Our starting design is a helical minibinder of 68 residues, and it has no well-defined way of sitting on its target, the enamine deaminase RidA from Alphaproteobacteria. Every structure and binding change we will discuss is computed, not measured.

Here is the target: MIKRTGPYAGILHEVVEHNGVLYFGGMVADDLSLDMAGQARDVFRQADALLALHGSDRTRILSALVFLSDAALKQAFNEEWKRYFDAAHLPARAAVAISGLGEGVLLEIVFTAARA

And here is the starting binder: SREFVRLAIDIAEAVMKRLKRGGLTPEQRERARRMFAEASKELAELKGESEEAAKAYRMALELLEKLQ

Structure prediction before any mutation:
């Protein structure tokens, strides 16, 4: 059974669950005035809260698709990434630079995770 | 301790955001209620130790009231 929760803006659900896997909608920082490190920490804070609300945690993240506004910011992002994950639980990841993330948005992340 | 207090604040903020935006599913509401009922007991013991713990305790009580 597919469970859909958190409808948003009439265009997506915040989380979709199937077969014990959680598919999260894209996450961006709440405070867009921050630099890359700040926006990354903000996204990770939101991810922790949302994971916990859905019976999961960061050690159960399976994959991440990371969209960056500028490839030059990837090193700063990677430093925060390494602080967030321990090495044993690093997810499968792609990180790419794109245009069109929206004004002020340096980062958007799409996570999947296993439910506990 | 300090990580527990920070996570409690983060989850409380996430719950508050969703209540303003369009509510929680019954499953999310019950999970949040259970988490904060349990957390409030520990936060009550920690609230005098830091401003952050006092904030977390206040938020937990507010959420429990809203989640009844």
């Amino acid at each position: 059974m597919i469970k859909r929760t958190g409808p948003y803006a009439g265009i997506l659900h915040e989380v979709v669950e199937h077969n014990g896997v959680l598919y999260f909608g894209g996450m961006v920082a709440d405070d867009l005035s921050l630099d890359m490190a700040g926006q990354a920490r903000d996204v990770f804070r939101q991810a922790d809260a949302l994971l916990a609300l859905h019976g999961s945690d960061r050690t159960r993240i399976l994959s991440a698709l990371v969209f960056l506004s500028d490839a030059a910011l990837k090193q700063a992002f990677n430093e925060e990434w390494k602080r967030y994950f321990d090495a044993a639980h690093l997810p499968a990841r792609a990180a790419v630079a794109i245009s069109g993330l929206g004004e002020g948005v340096l980062l958007e992340i799409v996570f999947t995770a296993a439910r506990a | 301790s300090r990580e527990f207090v920070r996570l409690a604040i983060d989850i409380a903020e996430a719950v508050m955001k969703r209540l303003k935006r369009g509510g929680l599913t019954p499953e999310q509401r019950e999970r949040a209620r259970r988490m904060f009922a349990e957390a409030s007991k520990e936060l009550a013991e920690l609230k005098g130790e830091s401003e952050e713990a006092a904030k977390a305790y206040r938020m937990a009580l507010e959420l429990l009231e809203k989640l009844q």

We compare each new design with the working design, the best one so far. Edits always refer to the binder.

## Design 1

We begin with D10W + R21G + E27D + R31W, two edits in each of the first two helices, at positions with no assignable contacts. Together they are predicted to impair binding. The binder's placement stays uncertain, so the structure offers no explanation.

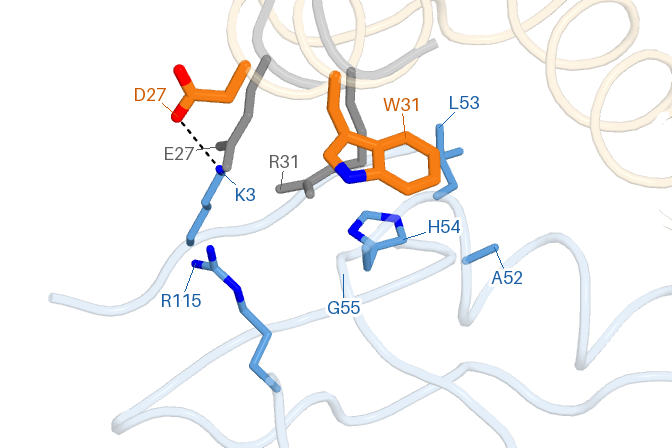
R31W and E27D near target Lys3, Leu53 and His54, with old side chains in gray, new ones in orange and target residues in blue. Dashes in these pictures mark polar contacts in a single prediction; the discussion ignores those that don't recur across predictions.

## Design 2

Next, E27Q + A32S removes a charge and adds a hydroxyl in helix 2, again without known partners. This pair is computed to be unfavorable. No reliable pose emerges, and we stay with the starting sequence.

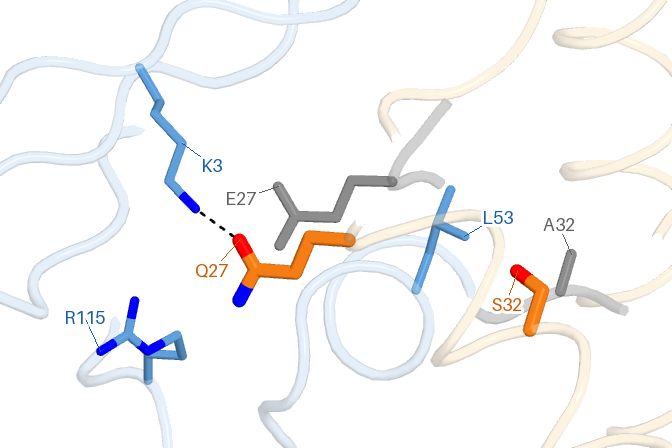
E27Q and A32S, shown with target Lys3, Leu53 and Arg115.

## Design 3

In helix 1, still unplaced, I11Y + R21E introduces an aromatic ring and reverses a charge. The combination is predicted to be deleterious. We have no trustworthy contacts to tell us why, and neither edit is kept.

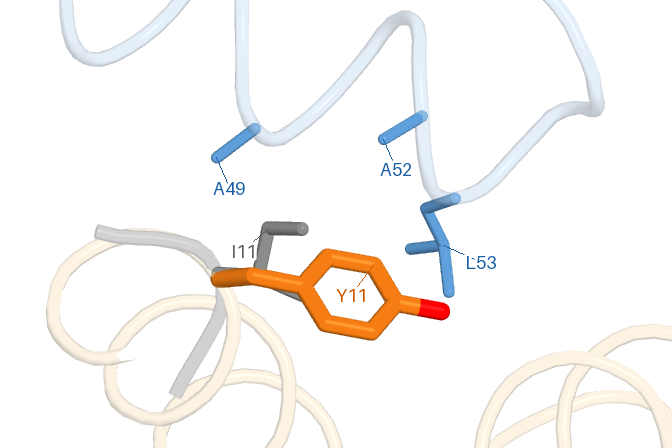
I11Y beside target Ala49, Ala52 and Leu53.

## Design 4

Q28I replaces a polar glutamine in helix 2, which has no established partner, with a branched hydrocarbon. It is predicted to improve binding greatly. The binder now adopts a definite pose, with its Ile28 against target Leu53 and His54. A hydrophobic anchor on this patch probably settles the whole interface. This becomes our working design.

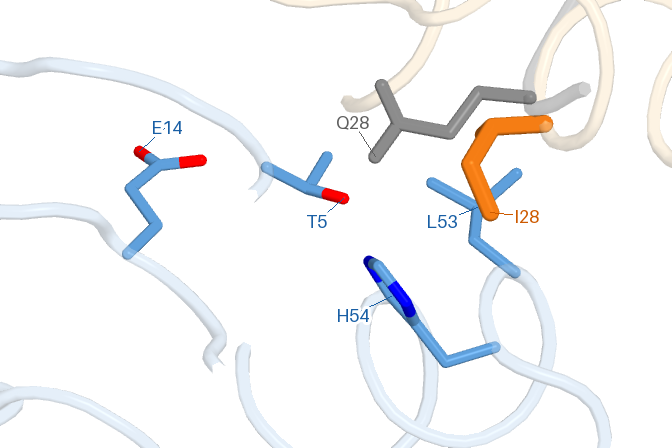
Q28I among target Thr5, Glu14, Leu53 and His54.

## Design 5

Binder Leu7, in helix 1, rests against target Asp48, and L7I swaps it for its isomer. The swap is computed to be unfavorable. Ile7 finds no lasting contact, and binder Met35 also comes away from target Ala52. Branching closer to the backbone may be the wrong shape for reaching this surface.

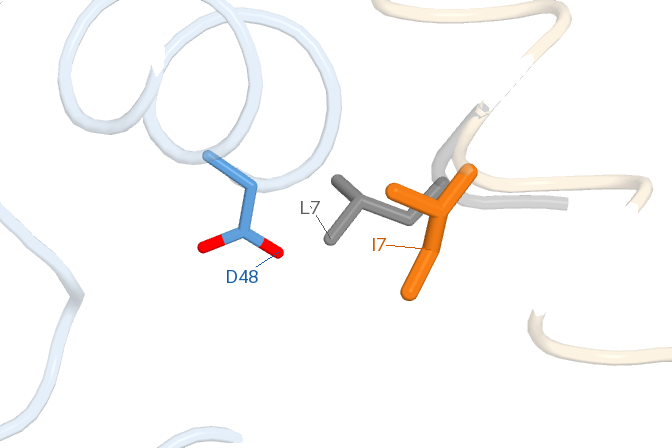
L7I opposite target Asp48.

## Design 6

L7F + M35I changes both of those binder residues, the leucine on target Asp48 and the helix 2 methionine on target Ala52. The pair is predicted to be neutral. Phe7 keeps the leucine's contact, Ile35 only grazes the alanine, and binder Ile28 picks up target Thr5. Small gains and losses may cancel, and the working design stands.

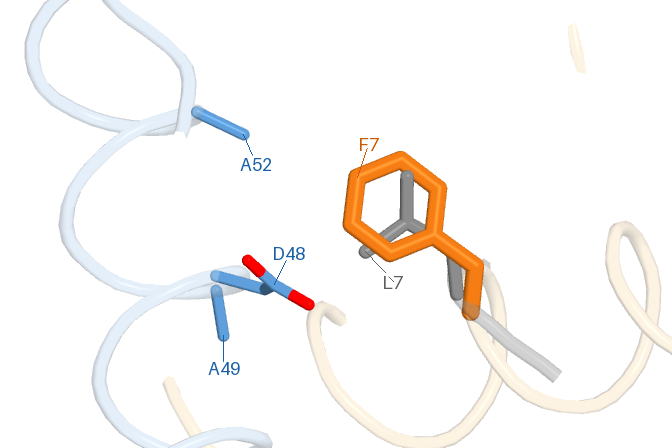
L7F with target Asp48, Ala49 and Ala52.

## Design 7

Now consider R6Q + I11V in helix 1. Binder Arg6 has no consistent partner, while Ile11 lies across target Ala49, Ala52 and Leu53. These edits are predicted to be beneficial, and we carry both forward. Val11 touches only the first alanine, and binder Gly23 gains a backbone-to-backbone hydrogen bond with target Gly6. Perhaps the smaller side chain lets the binder seat better, though we cannot separate that from removing the arginine.

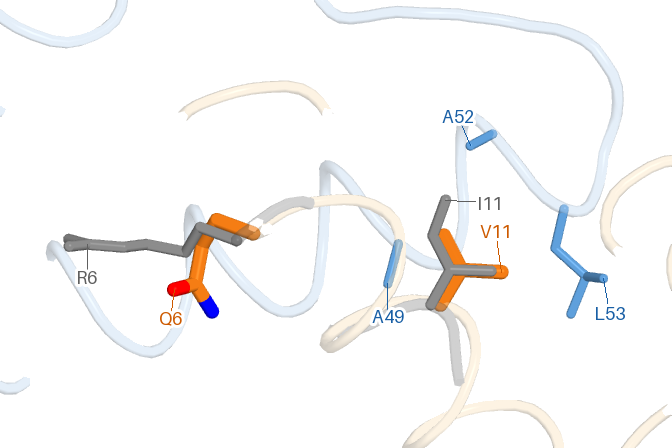
I11V and R6Q, with target Ala49, Ala52 and Leu53.

## Design 8

In helix 2, binder Arg31 hydrogen-bonds to the backbone of target Leu53 and lies against His54 and Gly55. What does R31M do? It is predicted to impair binding severely. Methionine merely brushes target Leu53 and His54, and binder Glu27 loses its salt bridge to target Lys3. Arginine likely secures the end of this target helix, where backbone carbonyls are exposed, with a hydrogen bond that methionine cannot donate.

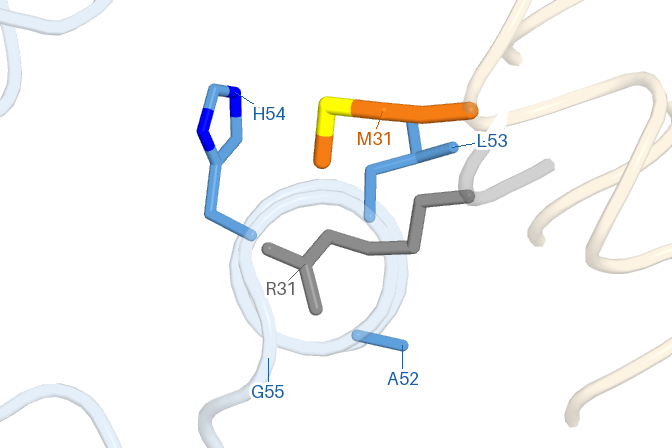
R31M beside target Ala52, Leu53, His54 and Gly55.

## Design 9

R21D reverses the charge of a helix 1 arginine that pairs with target Glu14. The reversal is computed to be unfavorable. Asp21 has no stable partner, and the salt bridge from binder Lys17 to target Asp30 goes too. This acidic part of the target probably repels another carboxylate.

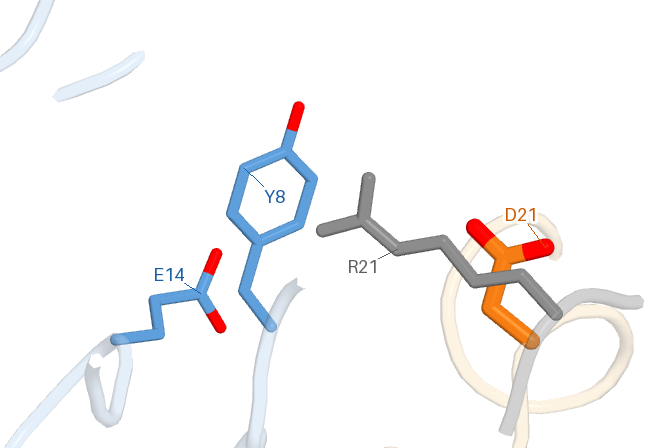
R21D near target Tyr8 and Glu14.

## Design 10

V11I + K17L + R18Q + E27F alters the valine on target Ala49, along with three residues that form salt bridges to target Asp30, Glu14 and Lys3, respectively. The set is predicted to be strongly deleterious, and the binder no longer has a clear placement. Losing those charge pairs is a plausible cause, but no single edit can take the blame.

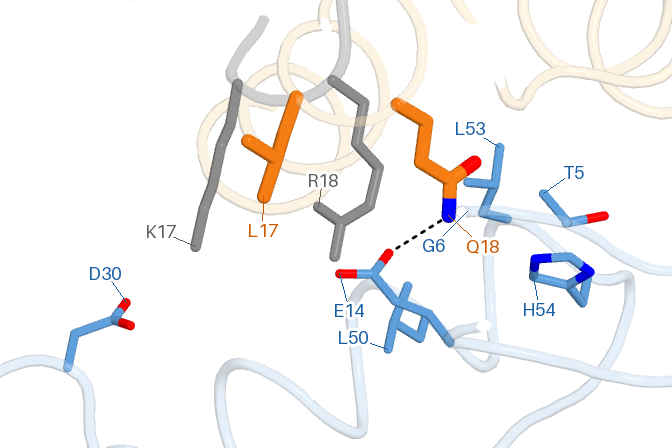
R18Q and K17L, with target residues including Glu14, Asp30 and His54.

## Design 11

V11F, on its own, puts a ring where binder Val11 meets target Ala49. This is predicted to impair binding. Phe11 extends to target Ala52 and Leu53, but binder Leu7 leaves target Asp48, and binder Gly23 loses its backbone hydrogen bond. The bulk seems to prop the surfaces apart, so more local contact need not mean a better interface.

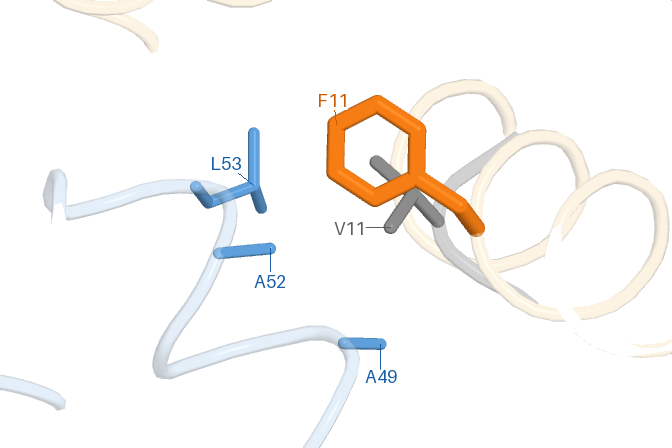
V11F against target Ala49, Ala52 and Leu53.

## Design 12

Binder Asp10 leans on target Arg45, beside the valine on target Ala49, and D10N + V11K changes both. The result is computed to be highly unfavorable. Asn10 stays on the arginine, Lys11 shifts to target Ala52, and binder Leu7 again loses its contact. A long, charged side chain in a snug nonpolar spot is the likelier problem, although it is not tested alone.

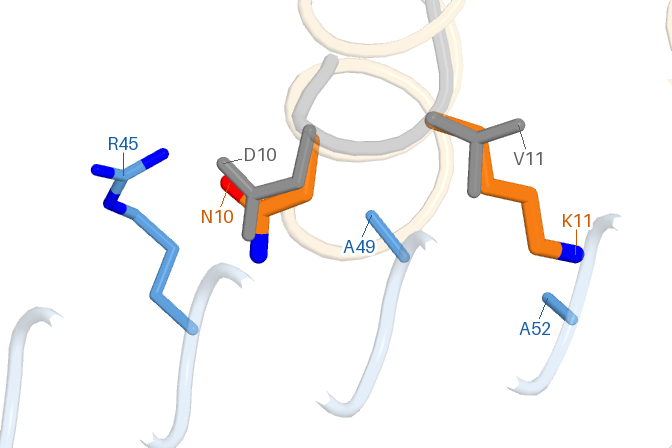
D10N and V11K facing target Arg45, Ala49 and Ala52.

## Design 13

Next comes L7R + I28F + R31D + A32Y. Binder Leu7 contacts target Asp48, binder Ile28 and Arg31 hold the target stretch from Leu53 to Gly55, and binder Ala32 just reaches target Leu53. These edits are predicted to impair binding greatly. No dependable pose remains. Crowding around the anchor and losing the arginine's hydrogen bond could both contribute.

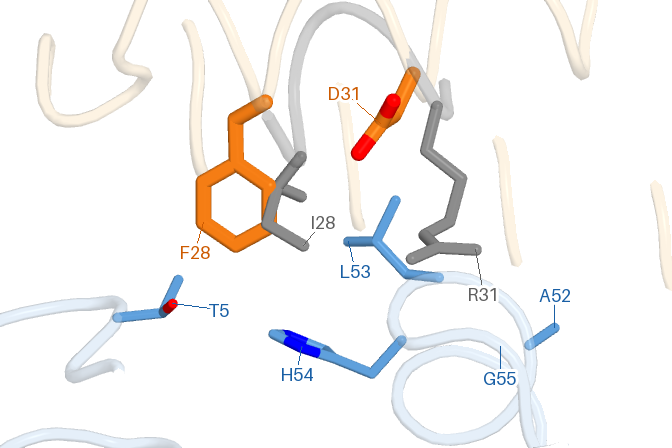
I28F and R31D laid onto the working design's pose, near target Thr5, Leu53, His54 and Gly55.

## Design 14

R18Y + L61I replaces a helix 1 arginine paired with target Glu14 and a helix 3 leucine with no regular target contact. The pair is predicted to be deleterious. Yet Tyr18 lies against target Thr5, Gly6, Glu14 and Leu53 and hydrogen-bonds to His54, while binder Asp10 gains a salt bridge to target Arg45. These gains may not repay the lost charge pair.

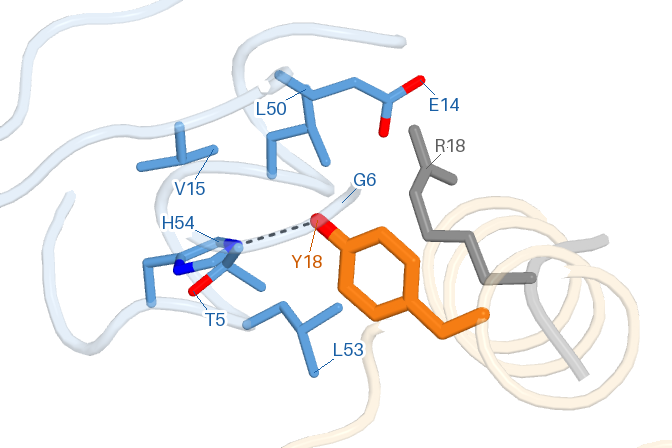
R18Y surrounded by target Thr5, Gly6, Glu14, Leu53 and His54.

## Design 15

A14V + R18Y + I28V + L61I repeats those two edits, enlarges an alanine that skims target Ala49, and trims the anchor on target Leu53 and His54. Overall, this is predicted to be neutral, and we keep none of it. Val14 reaches target Leu50 and Leu53, while Val28 retains only Leu53. Target Glu14 now takes a hydrogen bond from binder Tyr18 and a salt bridge from binder Lys17, which abandons target Asp30. Better packing along helix 1 may offset the losses.

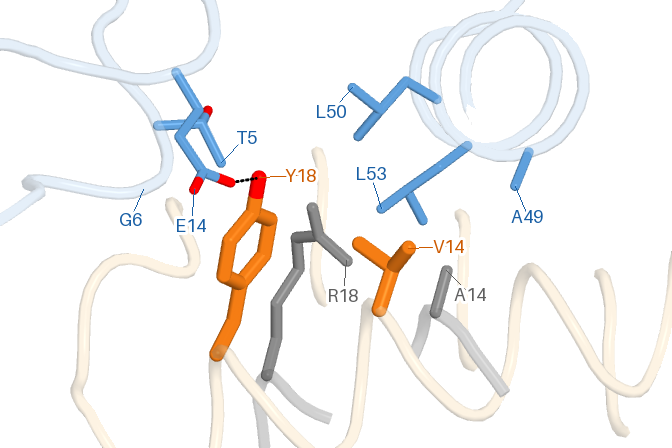
R18Y and A14V, with target residues including Glu14, Ala49, Leu50 and Leu53.

## Design 16

Binder Thr25 sits in the loop between the first two helices, touching target Thr5. The edit T25I is computed to be unfavorable. Isoleucine touches the same residue, so the contacts leave this result unexplained.

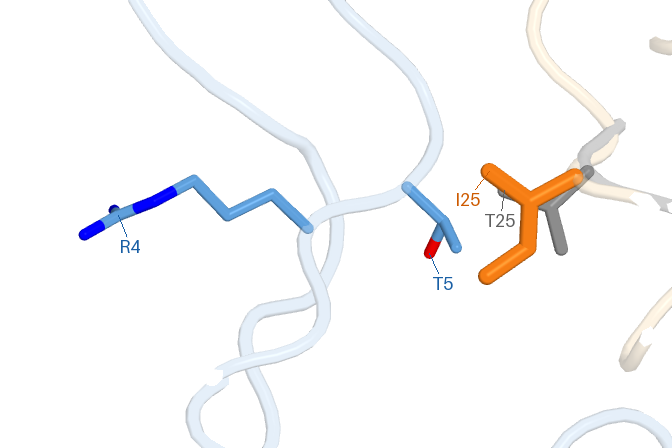
T25I next to target Arg4 and Thr5.

## Design 17

L7F + D10A + A14K + M35I revisits the residues on target Asp48 and Ala52, and also changes the aspartate on target Arg45 and the alanine near target Ala49. The combination is predicted to improve binding, and all four edits enter the working design.

Lys14 forms a salt bridge with target Glu14, hydrogen-bonds to Gln46 and runs along Leu50. Phe7 spans target Asp48 and Ala52, while Ala10 and Ile35 keep their predecessors' partners. Elsewhere, binder Gln6 and Val11 gain packing, but binder Arg21 loses its salt bridge, Gly23 and Thr25 let go, and Glu13 approaches the like-charged target Asp30. Since L7F + M35I was neutral earlier, the gain plausibly involves the other two edits. Lysine suits this site, with a hydrocarbon stem for the leucine and a charged tip for the glutamate, but its effect is not isolated.

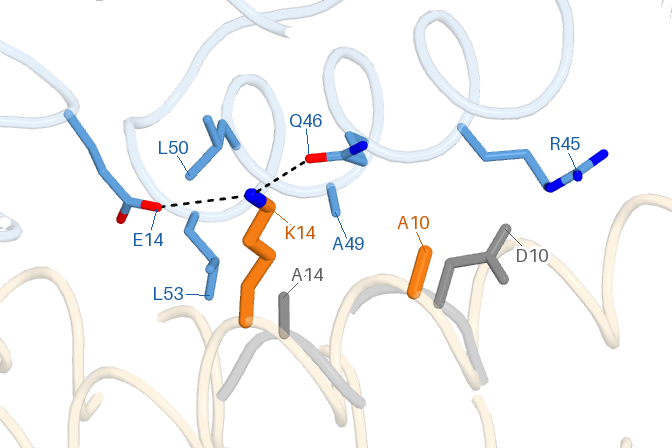
A14K and D10A, with target residues including Glu14, Arg45, Gln46 and Leu50.

## Design 18

Now we see R18Y alone. Here binder Arg18 pairs with target Glu14, hydrogen-bonds to His54 and rests on Thr5 and Gly6. The edit is predicted to be deleterious. Tyrosine keeps only the histidine hydrogen bond, which supports the idea that this site prefers a flexible, positive side chain.

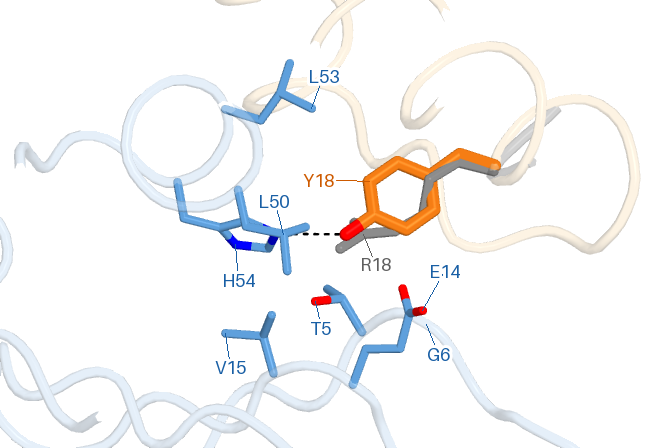
R18Y alongside target Thr5, Gly6, Glu14 and His54.

## Design 19

K14Y + R21L + R31L + A32Y replaces the lysine on target Glu14, Gln46 and Leu50, the arginines on target Tyr8 and the Leu53 backbone, and the alanine near that leucine. This is computed to be very unfavorable. The pose becomes uncertain, possibly because polar anchors disappear from both helices at once.

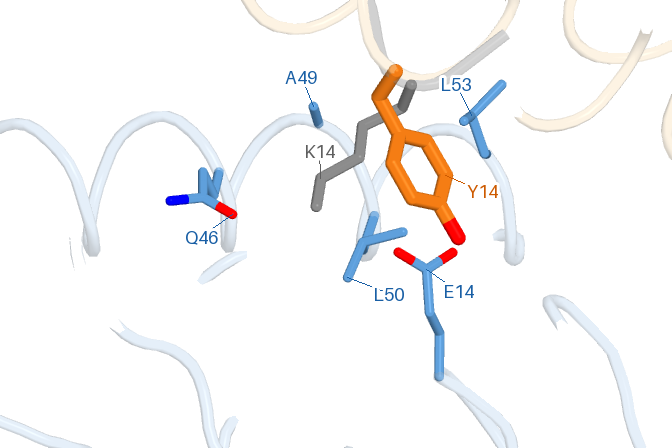
K14Y laid onto the working design's pose, near target Glu14, Gln46 and Leu50.

## What this target wants

The best design overall is design 17, carrying R6Q + L7F + D10A + I11V + A14K + Q28I + M35I. It has a confidently modelled interface and is predicted to bind far better than the start.

Here is its sequence: SREFVQFAIAVAEKVMKRLKRGGLTPEIRERARRIFAEASKELAELKGESEEAAKAYRMALELLEKLQ

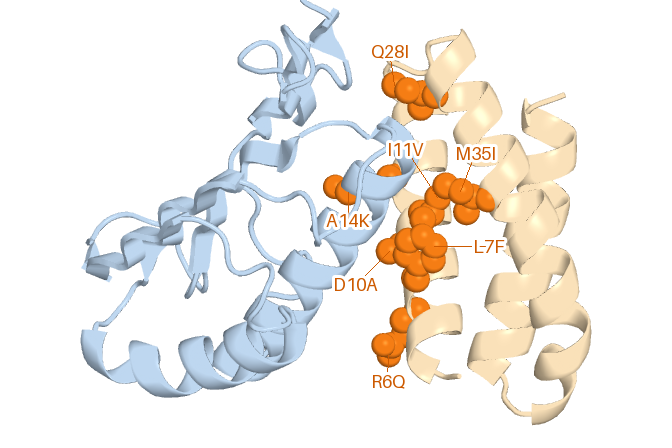
The whole final complex, with the target in pale blue, the binder in pale orange and side chains that differ from the start as orange spheres.

The predictions favor, first, well-fitted hydrophobic side chains along the target helix from Arg45 to His54. Binder Ile28, on target Leu53 and His54, is the clearest single gain. Binder Val11, Val15 and Ile35 extend that surface, with leucine or phenylalanine at position 7.

Second, they favor long, charged side chains around that patch. Binder Lys14 and Arg18 meet target Glu14, binder Lys17 meets target Asp30, and binder Glu27 meets target Lys3. Binder Arg31 holds the backbone at the end of the target helix.

They disfavor bulk or charge at binder position 11, isoleucine at 7 or 25, an acid at 21, and trading Arg18 or Arg31 for an uncharged residue. So the predicted recipe is a close hydrophobic fit, with the surrounding salt bridges and hydrogen bonds left intact.